# Designing a nanobody against HesB

The target is the Fe-S cluster assembly protein HesB from Actinomycetota: MLTLTDTAADIVKQIADQVPDADASGLRISTTEQGAETGLTLTAAAVPEPGDQVLDEHGARVFLDETAAAILDDKVLDAQVQPDGAVAFDVAQQS

The starting binder is a 124-residue nanobody: QVQLVETGGGLVQPGGSLRLSCTASGFDFDLFAMNWVRQAPGKGLEWLSGIGQYGGTTSYADSVKGRFTISRDNAKNTLYLQMNSLQPDDTAVYFCARNNLGSGYFGLEAIAYWGQGTQVTVSS

Structure prediction before any mutation:
């Protein structure tokens, strides 16, 4: 199961708070195909899609489509605020 | 910590070739699109090339198309840039650059992390 660092959880909550009129909002991680590549896509979402894995770490909600859940099952989601204020997300192996 | 370390720079004569390498650590390399960017002395950043997570998609700036080839080896966590037909105006610091998670396009706006760069000098 994907885990979040404290910093990533805080940022996920901030992203969710930007979704208007949604008490169950979160960060959705889904898969998309771009030609010969399969990649992850991160979006703010008001609700999970049917079949999503739903994670809730103290109000930090992450919704994973089935493929993303498999890819990220043994991973840690981290985030860092960069010098220009932008957020960068990272994925690493759980220890 | 995300680390990107470039090697393979150096001095080369006009018309020569170099292969740059970038070794990545601290993250799952195969989840991220990668880029090469350069900065010539006194100039701004110039995006050169990008490659998708598994190497199925590549893109090049017009200035290097046909001369430079981007590739990656995910088993070695390494990004490569083969540079052929080098000319003096290719002289620059060359940076390995990683996209943010979930960015599927290439270019400076997609980049979240940068290496320290390696110097390439093309001179007689």
């Amino acid at each position: 199961m994907l885990t979040l660092t404290d910093t990533a959880a805080d940022i996920v909550k901030q992203i969710a708070d930007q979704v208007p009129d949604a008490d169950a909002s979160g960060l959705r991680i889904s898969t998309t195909e771009q030609g010969a590549e399969t990649g992850l896509t991160l979006t703010a979402a008001a609700v999970p899609e049917p079949g999503d894995q739903v994670l809730d770490e103290h109000g930090a909600r992450v919704f994973l489509d089935e493929t993303a859940a498999a890819i990220l099952d043994d991973k840690v989601l981290d985030a860092q605020v960069q010098p220009d204020g932008a957020v960068a997300f990272d994925v690493a192996q759980q220890s | 910590q995300v680390q990107l370390v470039e090697t393979g720079g150096g001095l080369v004569q006009p018309g020569g070739s170099l292969r740059l390498s970038c070794t990545a650590s601290g993250f799952d390399f195969d989840l991220f699109a990668m880029n090469w960017v350069r900065q010539a002395p006194g100039k701004g950043l110039e995006w050169l090339s990008g490659i998708g997570q598994y190497g199925g998609t590549t893109s090049y700036a017009d200035s290097v198309k046909g001369r430079f080839t981007i590739s990656r080896d995910n088993a070695k966590n390494t990004l490569y840039l083969q540079m052929n037909s080098l000319q003096p105006d290719d002289t620059a610091v060359y940076f390995c650059a990683r996209n943010n998670l979930g960015s599927g396009y290439f270019g400076l706006e997609a980049i979240a992390y940068w290496g320290q760069g390696t110097q390439v000098t093309v001179s007689s």

The site consists mostly of target strands. Of the nanobody's three binding loops, CDR1 meets target K75 and V91, CDR2 gathers around target E37, and CDR3 lies along target V87 to V91, also reaching L42. Numbering is sequential along each chain and follows no antibody scheme.

All structures and effects on binding described here are computed, with none measured in a laboratory. Each mutant is built from and compared with the parent sequence, meaning the best design so far.

## CDR3 and the hydrophobic patch

Problem: Binder L101 rests against target L42, F89 and V91. Is the L101D mutant predicted to bind more strongly than the parent sequence?

Solution: No, far more weakly. No reliable bound structure emerges, probably because a charged aspartate is costly to bury among three hydrophobic side chains.

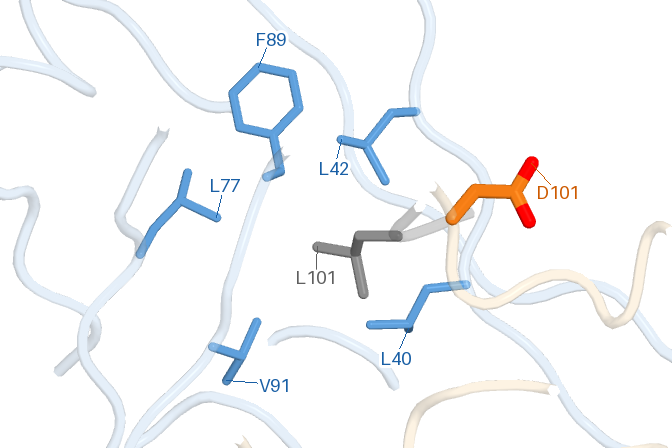
L101D laid onto the parent's pose near target L42, F89 and V91, with the old side chain gray, the new one orange and target residues blue. Only one of the repeated predictions is pictured each time, with dashes for its possible hydrogen bonds; the text counts only contacts that most of the models share.

Problem: G55R+L101V changes the same leucine along with binder G55, whose backbone hydrogen-bonds to target E37. Does this affect binding?

Solution: It seems to: predicted binding weakens greatly, and the nanobody cannot be placed with confidence. Valine may be too short for the patch, but the arginine could also be responsible.

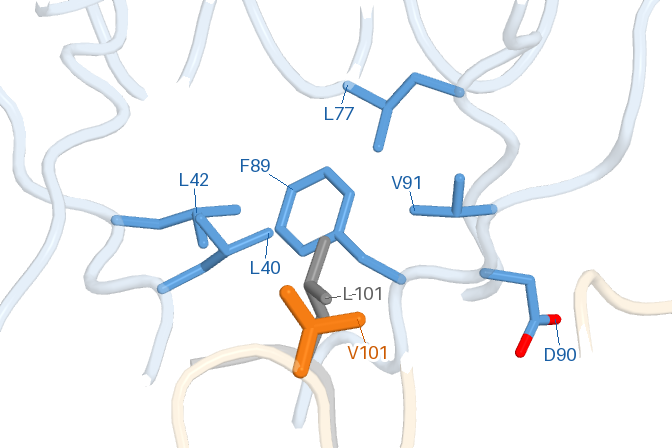
L101V beside target L42, F89 and V91.

Problem: Binder R98 forms a salt bridge with target D90 and a hydrogen bond to the F89 backbone. How would binding shift with R98W+L101I, which also reshapes the leucine on the patch?

Solution: It would likely weaken sharply. There is no dependable pose to inspect. Tryptophan cannot form the salt bridge, and isoleucine branches closer to the backbone than leucine, so either could spoil the fit.

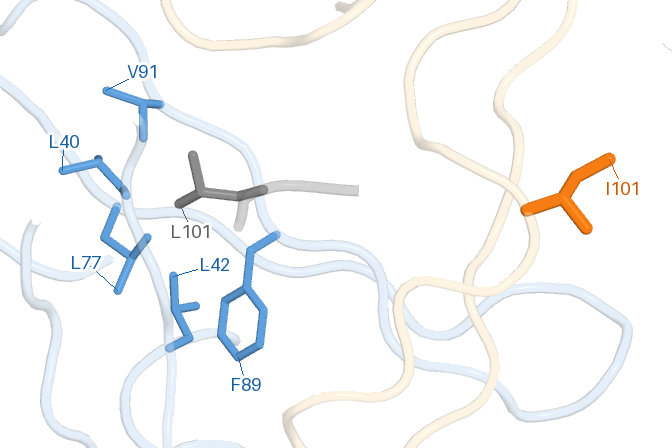
L101I laid onto the parent's pose, with target L42, F89 and V91.

## The CDR1 and CDR2 contacts

Problem: Binder D28 forms a salt bridge with target K75 and pairs backbones with V91, while binder G56 bonds to target E37 through its backbone. Is D28E+G56K an improvement or a regression?

Solution: A large predicted improvement, and it becomes the parent sequence. E28 keeps the old bonds and adds packing against target V91 and A92. K56 keeps its backbone bond and lies against target A36 and E37. Binder L31 also gains contact with target I71, and binder T57 packs against E37. Longer side chains plausibly cover more surface, though neither mutation can be credited alone.

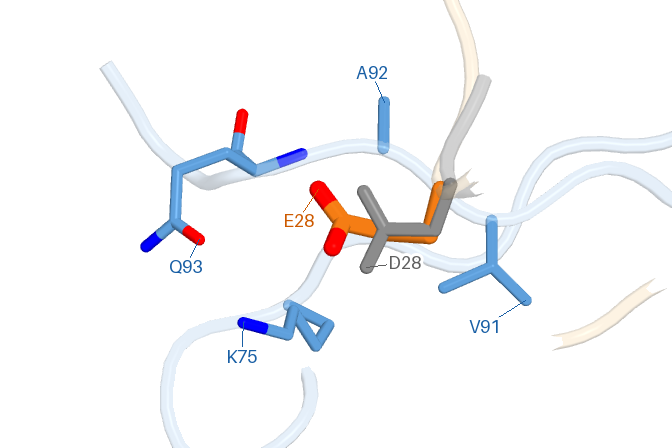
D28E with target K75, V91, A92 and Q93.

Problem: Binder E28 now touches target K75, V91 and A92, and binder L31 touches I71 and V91. How would you characterise E28F+L31I?

Solution: Unfavourable: predicted binding suffers. F28 loses the salt bridge and the A92 contact, and I31 no longer reaches I71, although binder Y54 gains packing on target E37. The lost hydrophobic contact at 31 may matter, but the two effects are not separated.

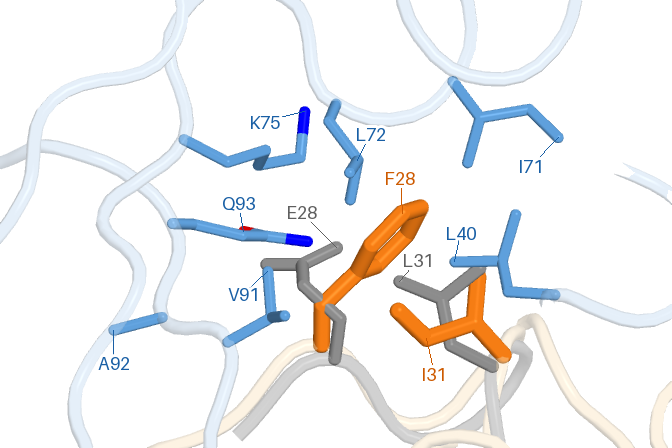
E28F+L31I with target I71, K75, V91 and A92.

Problem: Binder Y54 leans on target T38 and bonds to E37 through its backbone. Is Y54K expected to bind more strongly than the parent sequence?

Solution: Yes, more strongly, and it is carried forward. K54 retains only the backbone bond, so the contacts do not explain the gain.

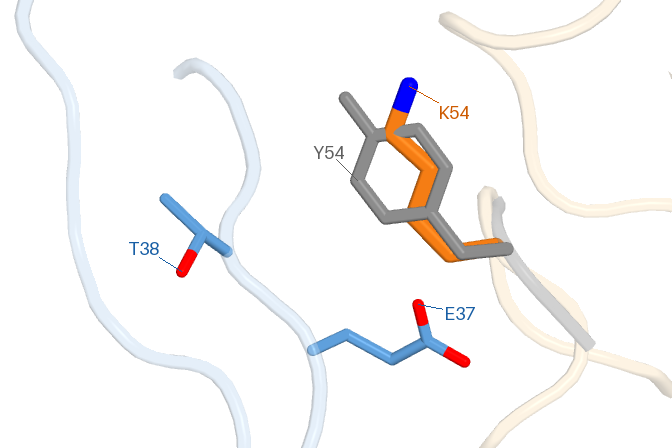
Y54K beside target E37 and T38.

Problem: Binder G55 offers target E37 a backbone hydrogen bond. Does G55V affect binding?

Solution: It seems to: modelled binding weakens. V55 still makes the bond, so the cost may lie in loop shape, since glycine adopts backbone angles that valine resists.

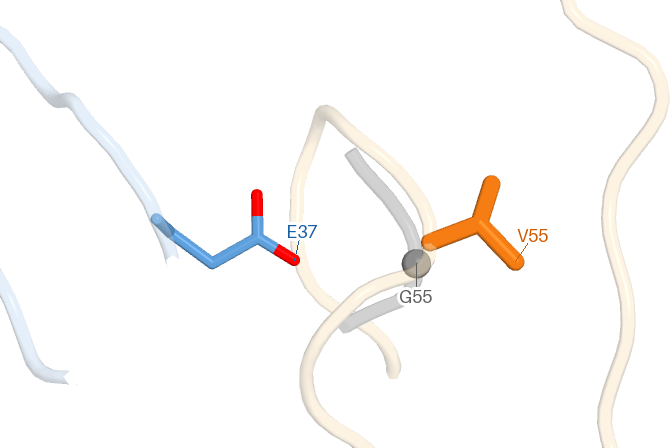
G55V beside target E37.

## Around the interface rim

Problem: Neither A33 nor S103 of the binder touches the target consistently. How would binding shift with A33Y+S103A?

Solution: It would probably strengthen, and both mutations join the parent sequence. Y33 packs against target Q34 and hydrogen-bonds to its backbone, while A103 has no stable contact. Binder T57 trades packing on target E37 for a bond to the A36 backbone, and binder F32 loses packing on target D90. Tyrosine's reach is a plausible cause, but it is not tested alone.

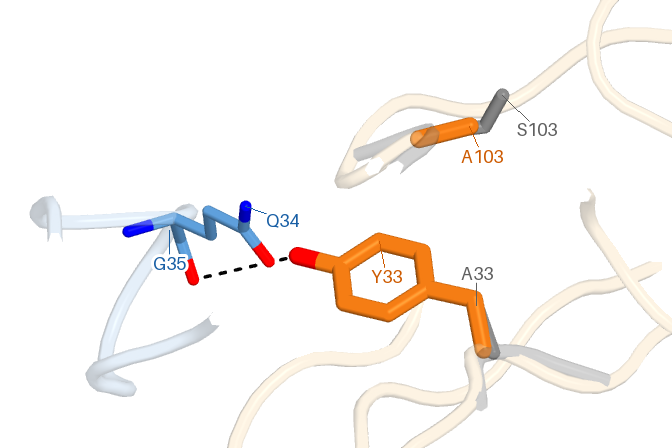
A33Y+S103A with target Q34 and G35.

Problem: Binder F32 grazes target F89, D90 and V91, and binder G102 skims Q34 and L40 to L42. Is F32M+G102N an improvement or a regression?

Solution: A large predicted regression. M32 remains peripheral, and N102 presses on target L42. Binder Q53 gains a bond to the target T38 backbone, but hydrogen bonds from binder Y33, Q53 and T57 to target Q34 and A36 disappear. Added bulk at 102 or altered packing at 32 may displace the loops.

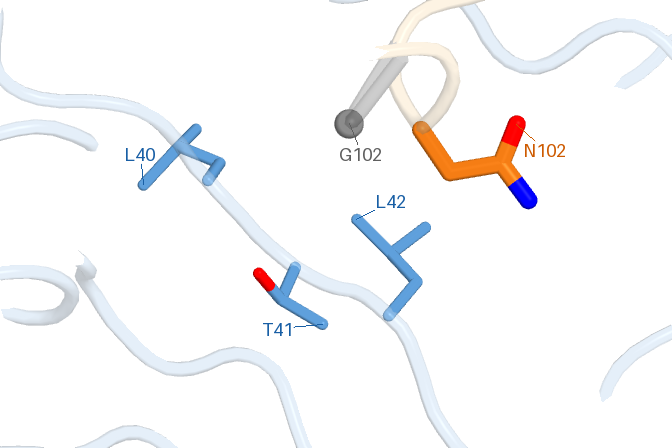
G102N with target L40, T41 and L42.

Problem: Binder K54 meets target E37 through its backbone. How is the effect of K54W best described?

Solution: Neutral: predicted binding is about the same, and the parent sequence keeps lysine. W54 makes the same bond, suggesting that this position does not need a positive charge.

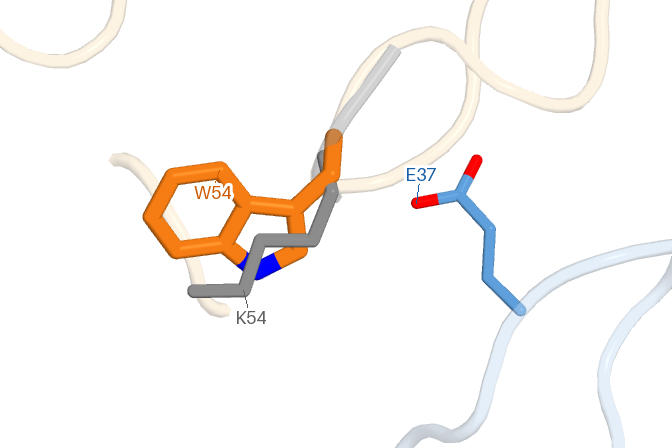
K54W beside target E37.

## Around target K75 and V91

Problem: Binder L31 nestles against target I71 and V91. Is L31R predicted to be a stronger binder than the parent sequence?

Solution: No, a far weaker one, with no trustworthy pose. This hydrophobic surface probably accommodates arginine's charge poorly, especially with target K75 nearby.

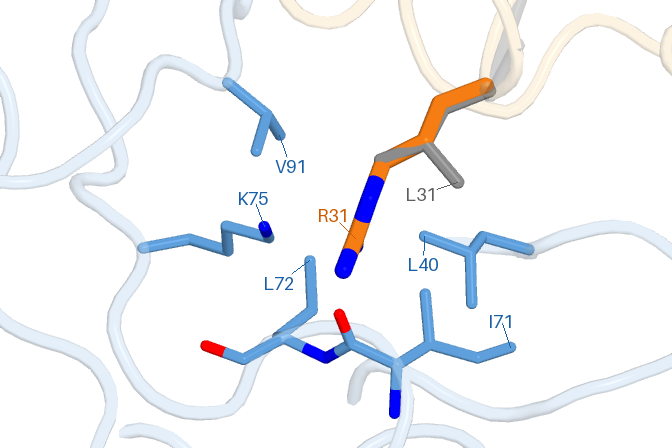
L31R laid onto the parent's pose, with target I71, K75 and V91.

Problem: Binder E28 contacts target K75, V91 and A92, while binder N100 rests on A88 and bonds to the V87 and F89 backbones. Does E28D+N100D affect binding?

Solution: It appears to: computed binding weakens greatly. D28 keeps the salt bridge but loses A92, and D100 loses the V87 bond. Binder Y33, Q53 and Y113 each lose a contact too. Aspartate lacks asparagine's hydrogen-donating amide, a likely factor, though the shorter residue at 28 may contribute.

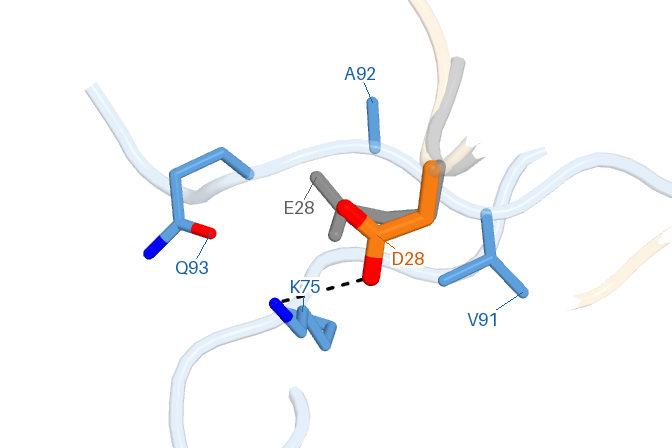
E28D with target K75, V91 and A92.

Problem: Binder E28 and R98 form salt bridges with target K75 and D90, respectively. How would binding shift with E28L+R98Y?

Solution: It would likely weaken a great deal. L28 packs against target K75, V91 and Q93, and Y98 still hydrogen-bonds to D90, but both salt bridges and arginine's bond to the F89 backbone are gone. Binder Y33 also leaves target Q34, and binder G55 releases E37. Losing arginine may be the larger cost, though this pair cannot show that.

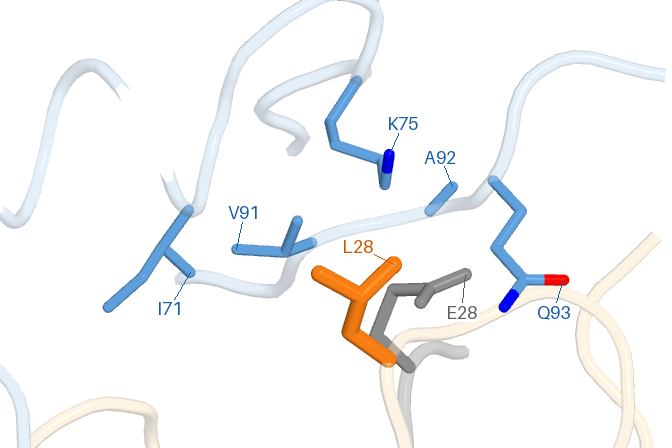
E28L with target K75, V91 and Q93.

## CDR2 at target E37

Problem: Binder G52 only brushes target E37, while the G55 backbone bonds to it. Is G52D+G55K an improvement or a regression?

Solution: A large predicted regression. D52 remains marginal, K55 has no lasting contact, and binder Q53, K56 and T57 lose their backbone bonds to E37. Aspartate may repel the glutamate, or replacing either glycine may distort the loop.

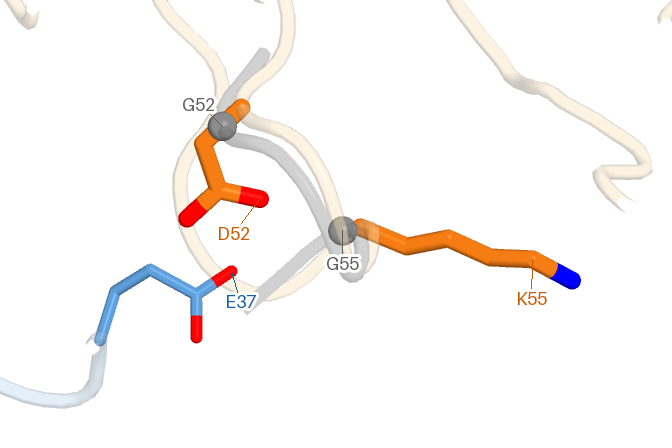
G52D+G55K beside target E37.

## Along the target strand from V87 to Q93

Problem: The backbone of binder A112 bonds to target Q82, while binder Y113 covers A88 and D90 and hydrogen-bonds to the latter. How would you characterise A112D+Y113N?

Solution: Very unfavourable: predicted binding suffers greatly. D112 touches A88 in place of Q82, and N113 makes no consistent contact. The E28 salt bridge and Y33's hold on target Q34 also vanish. Losing the aromatic ring, or adding an acid near D90, may shift the whole binder.

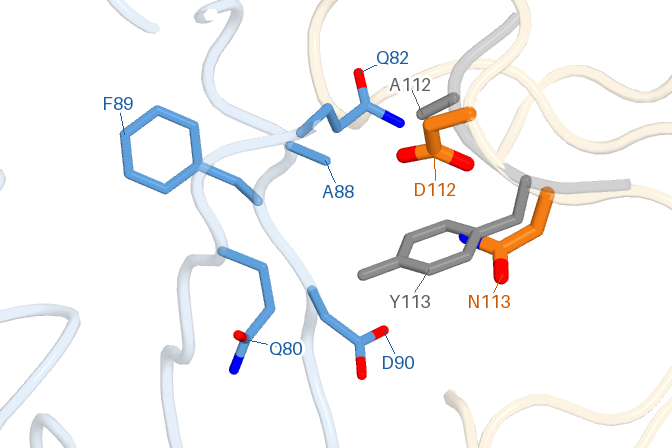
A112D+Y113N with target Q82, A88 and D90.

Problem: Binder E28 pairs with the charge of target K75 and touches V91 and A92. Is E28S expected to bind more strongly than the parent sequence?

Solution: No, about equally, so glutamate stays. S28 keeps only the packing and backbone bond with V91, which suggests that the salt bridge is dispensable here.

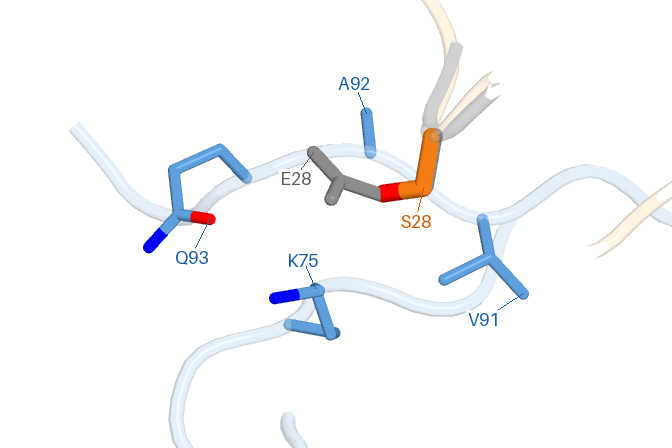
E28S with target K75, V91 and A92.

Problem: Binder N100 sits on target A88 and bridges the V87 and F89 backbones. Does N100S affect binding?

Solution: It seems to: predicted binding weakens. S100 keeps A88 and F89 but loses V87, while binder F32, L101 and Y113 each gain a contact. Serine's single hydroxyl probably cannot replace both bonds made by the amide.

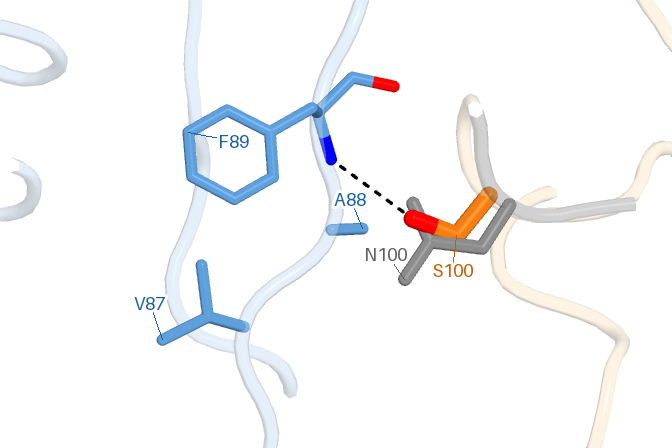
N100S with target V87, A88 and F89.

Problem: The backbone of binder K54 bonds to target E37, and binder R98 holds target D90 and the F89 backbone. How would binding shift with K54P+R98S?

Solution: It would likely weaken severely. No convincing complex is predicted. Proline lacks a backbone NH to donate and serine cannot form a salt bridge, so either could be responsible.

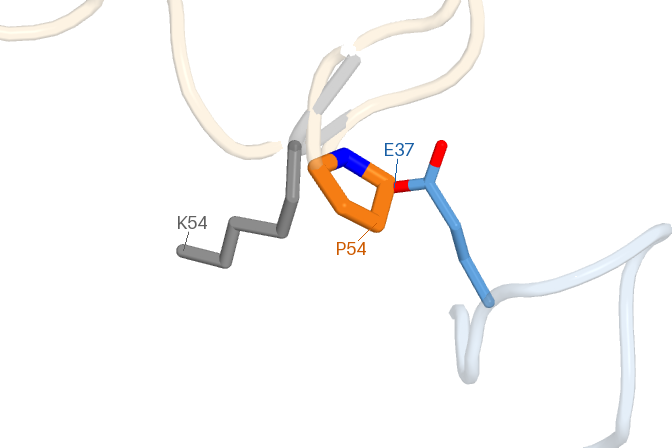
K54P laid onto the parent's pose beside target E37.

## The whole interface

The best design carries D28E+A33Y+Y54K+G56K+S103A. It has a confidently modelled interface and is predicted to bind far better than the start.

Its sequence is: QVQLVETGGGLVQPGGSLRLSCTASGFEFDLFYMNWVRQAPGKGLEWLSGIGQKGKTTSYADSVKGRFTISRDNAKNTLYLQMNSLQPDDTAVYFCARNNLGAGYFGLEAIAYWGQGTQVTVSS

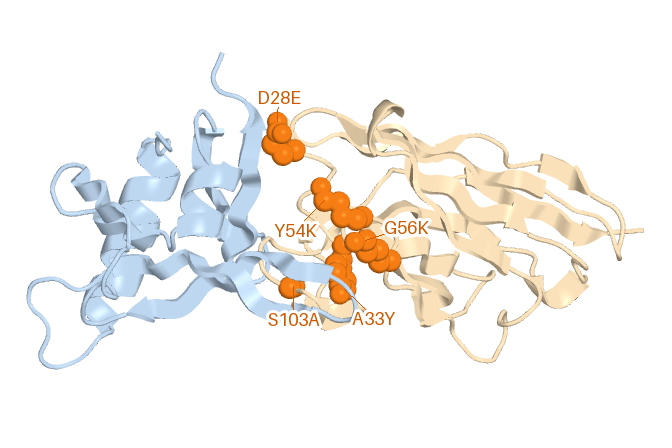
The final complex, with the target pale blue, the binder pale orange and side chains that differ from the start as orange spheres.

## What HesB wants from a binder

The predictions favor leucine at binder positions 101 and 31, covering the hydrophobic surface of target L42, I71, F89 and V91. Along the target strand, they favor asparagine at 100 for its two bonds to the backbone. They also favor arginine at 98 and tyrosine at 113 beside target D90, although that evidence comes only from paired mutations.

Around target E37, the preferred CDR2 presents backbone hydrogen bonds from positions 53 to 57 and keeps glycine at 55, and possibly at 52. Position 54 does as well with tryptophan as with lysine, which outperforms tyrosine. Position 28 accepts glutamate or serine, both pairing backbones with target V91. Tyrosine at 33 and lysine at 56 add contacts, each as part of a favourable pair.

The predictions argue against charge at 31 or 101, branching at 55 and a shorter side chain at 100. With less certainty, they also discourage proline at 54, bulk at 102 and acidic residues near target E37 or D90.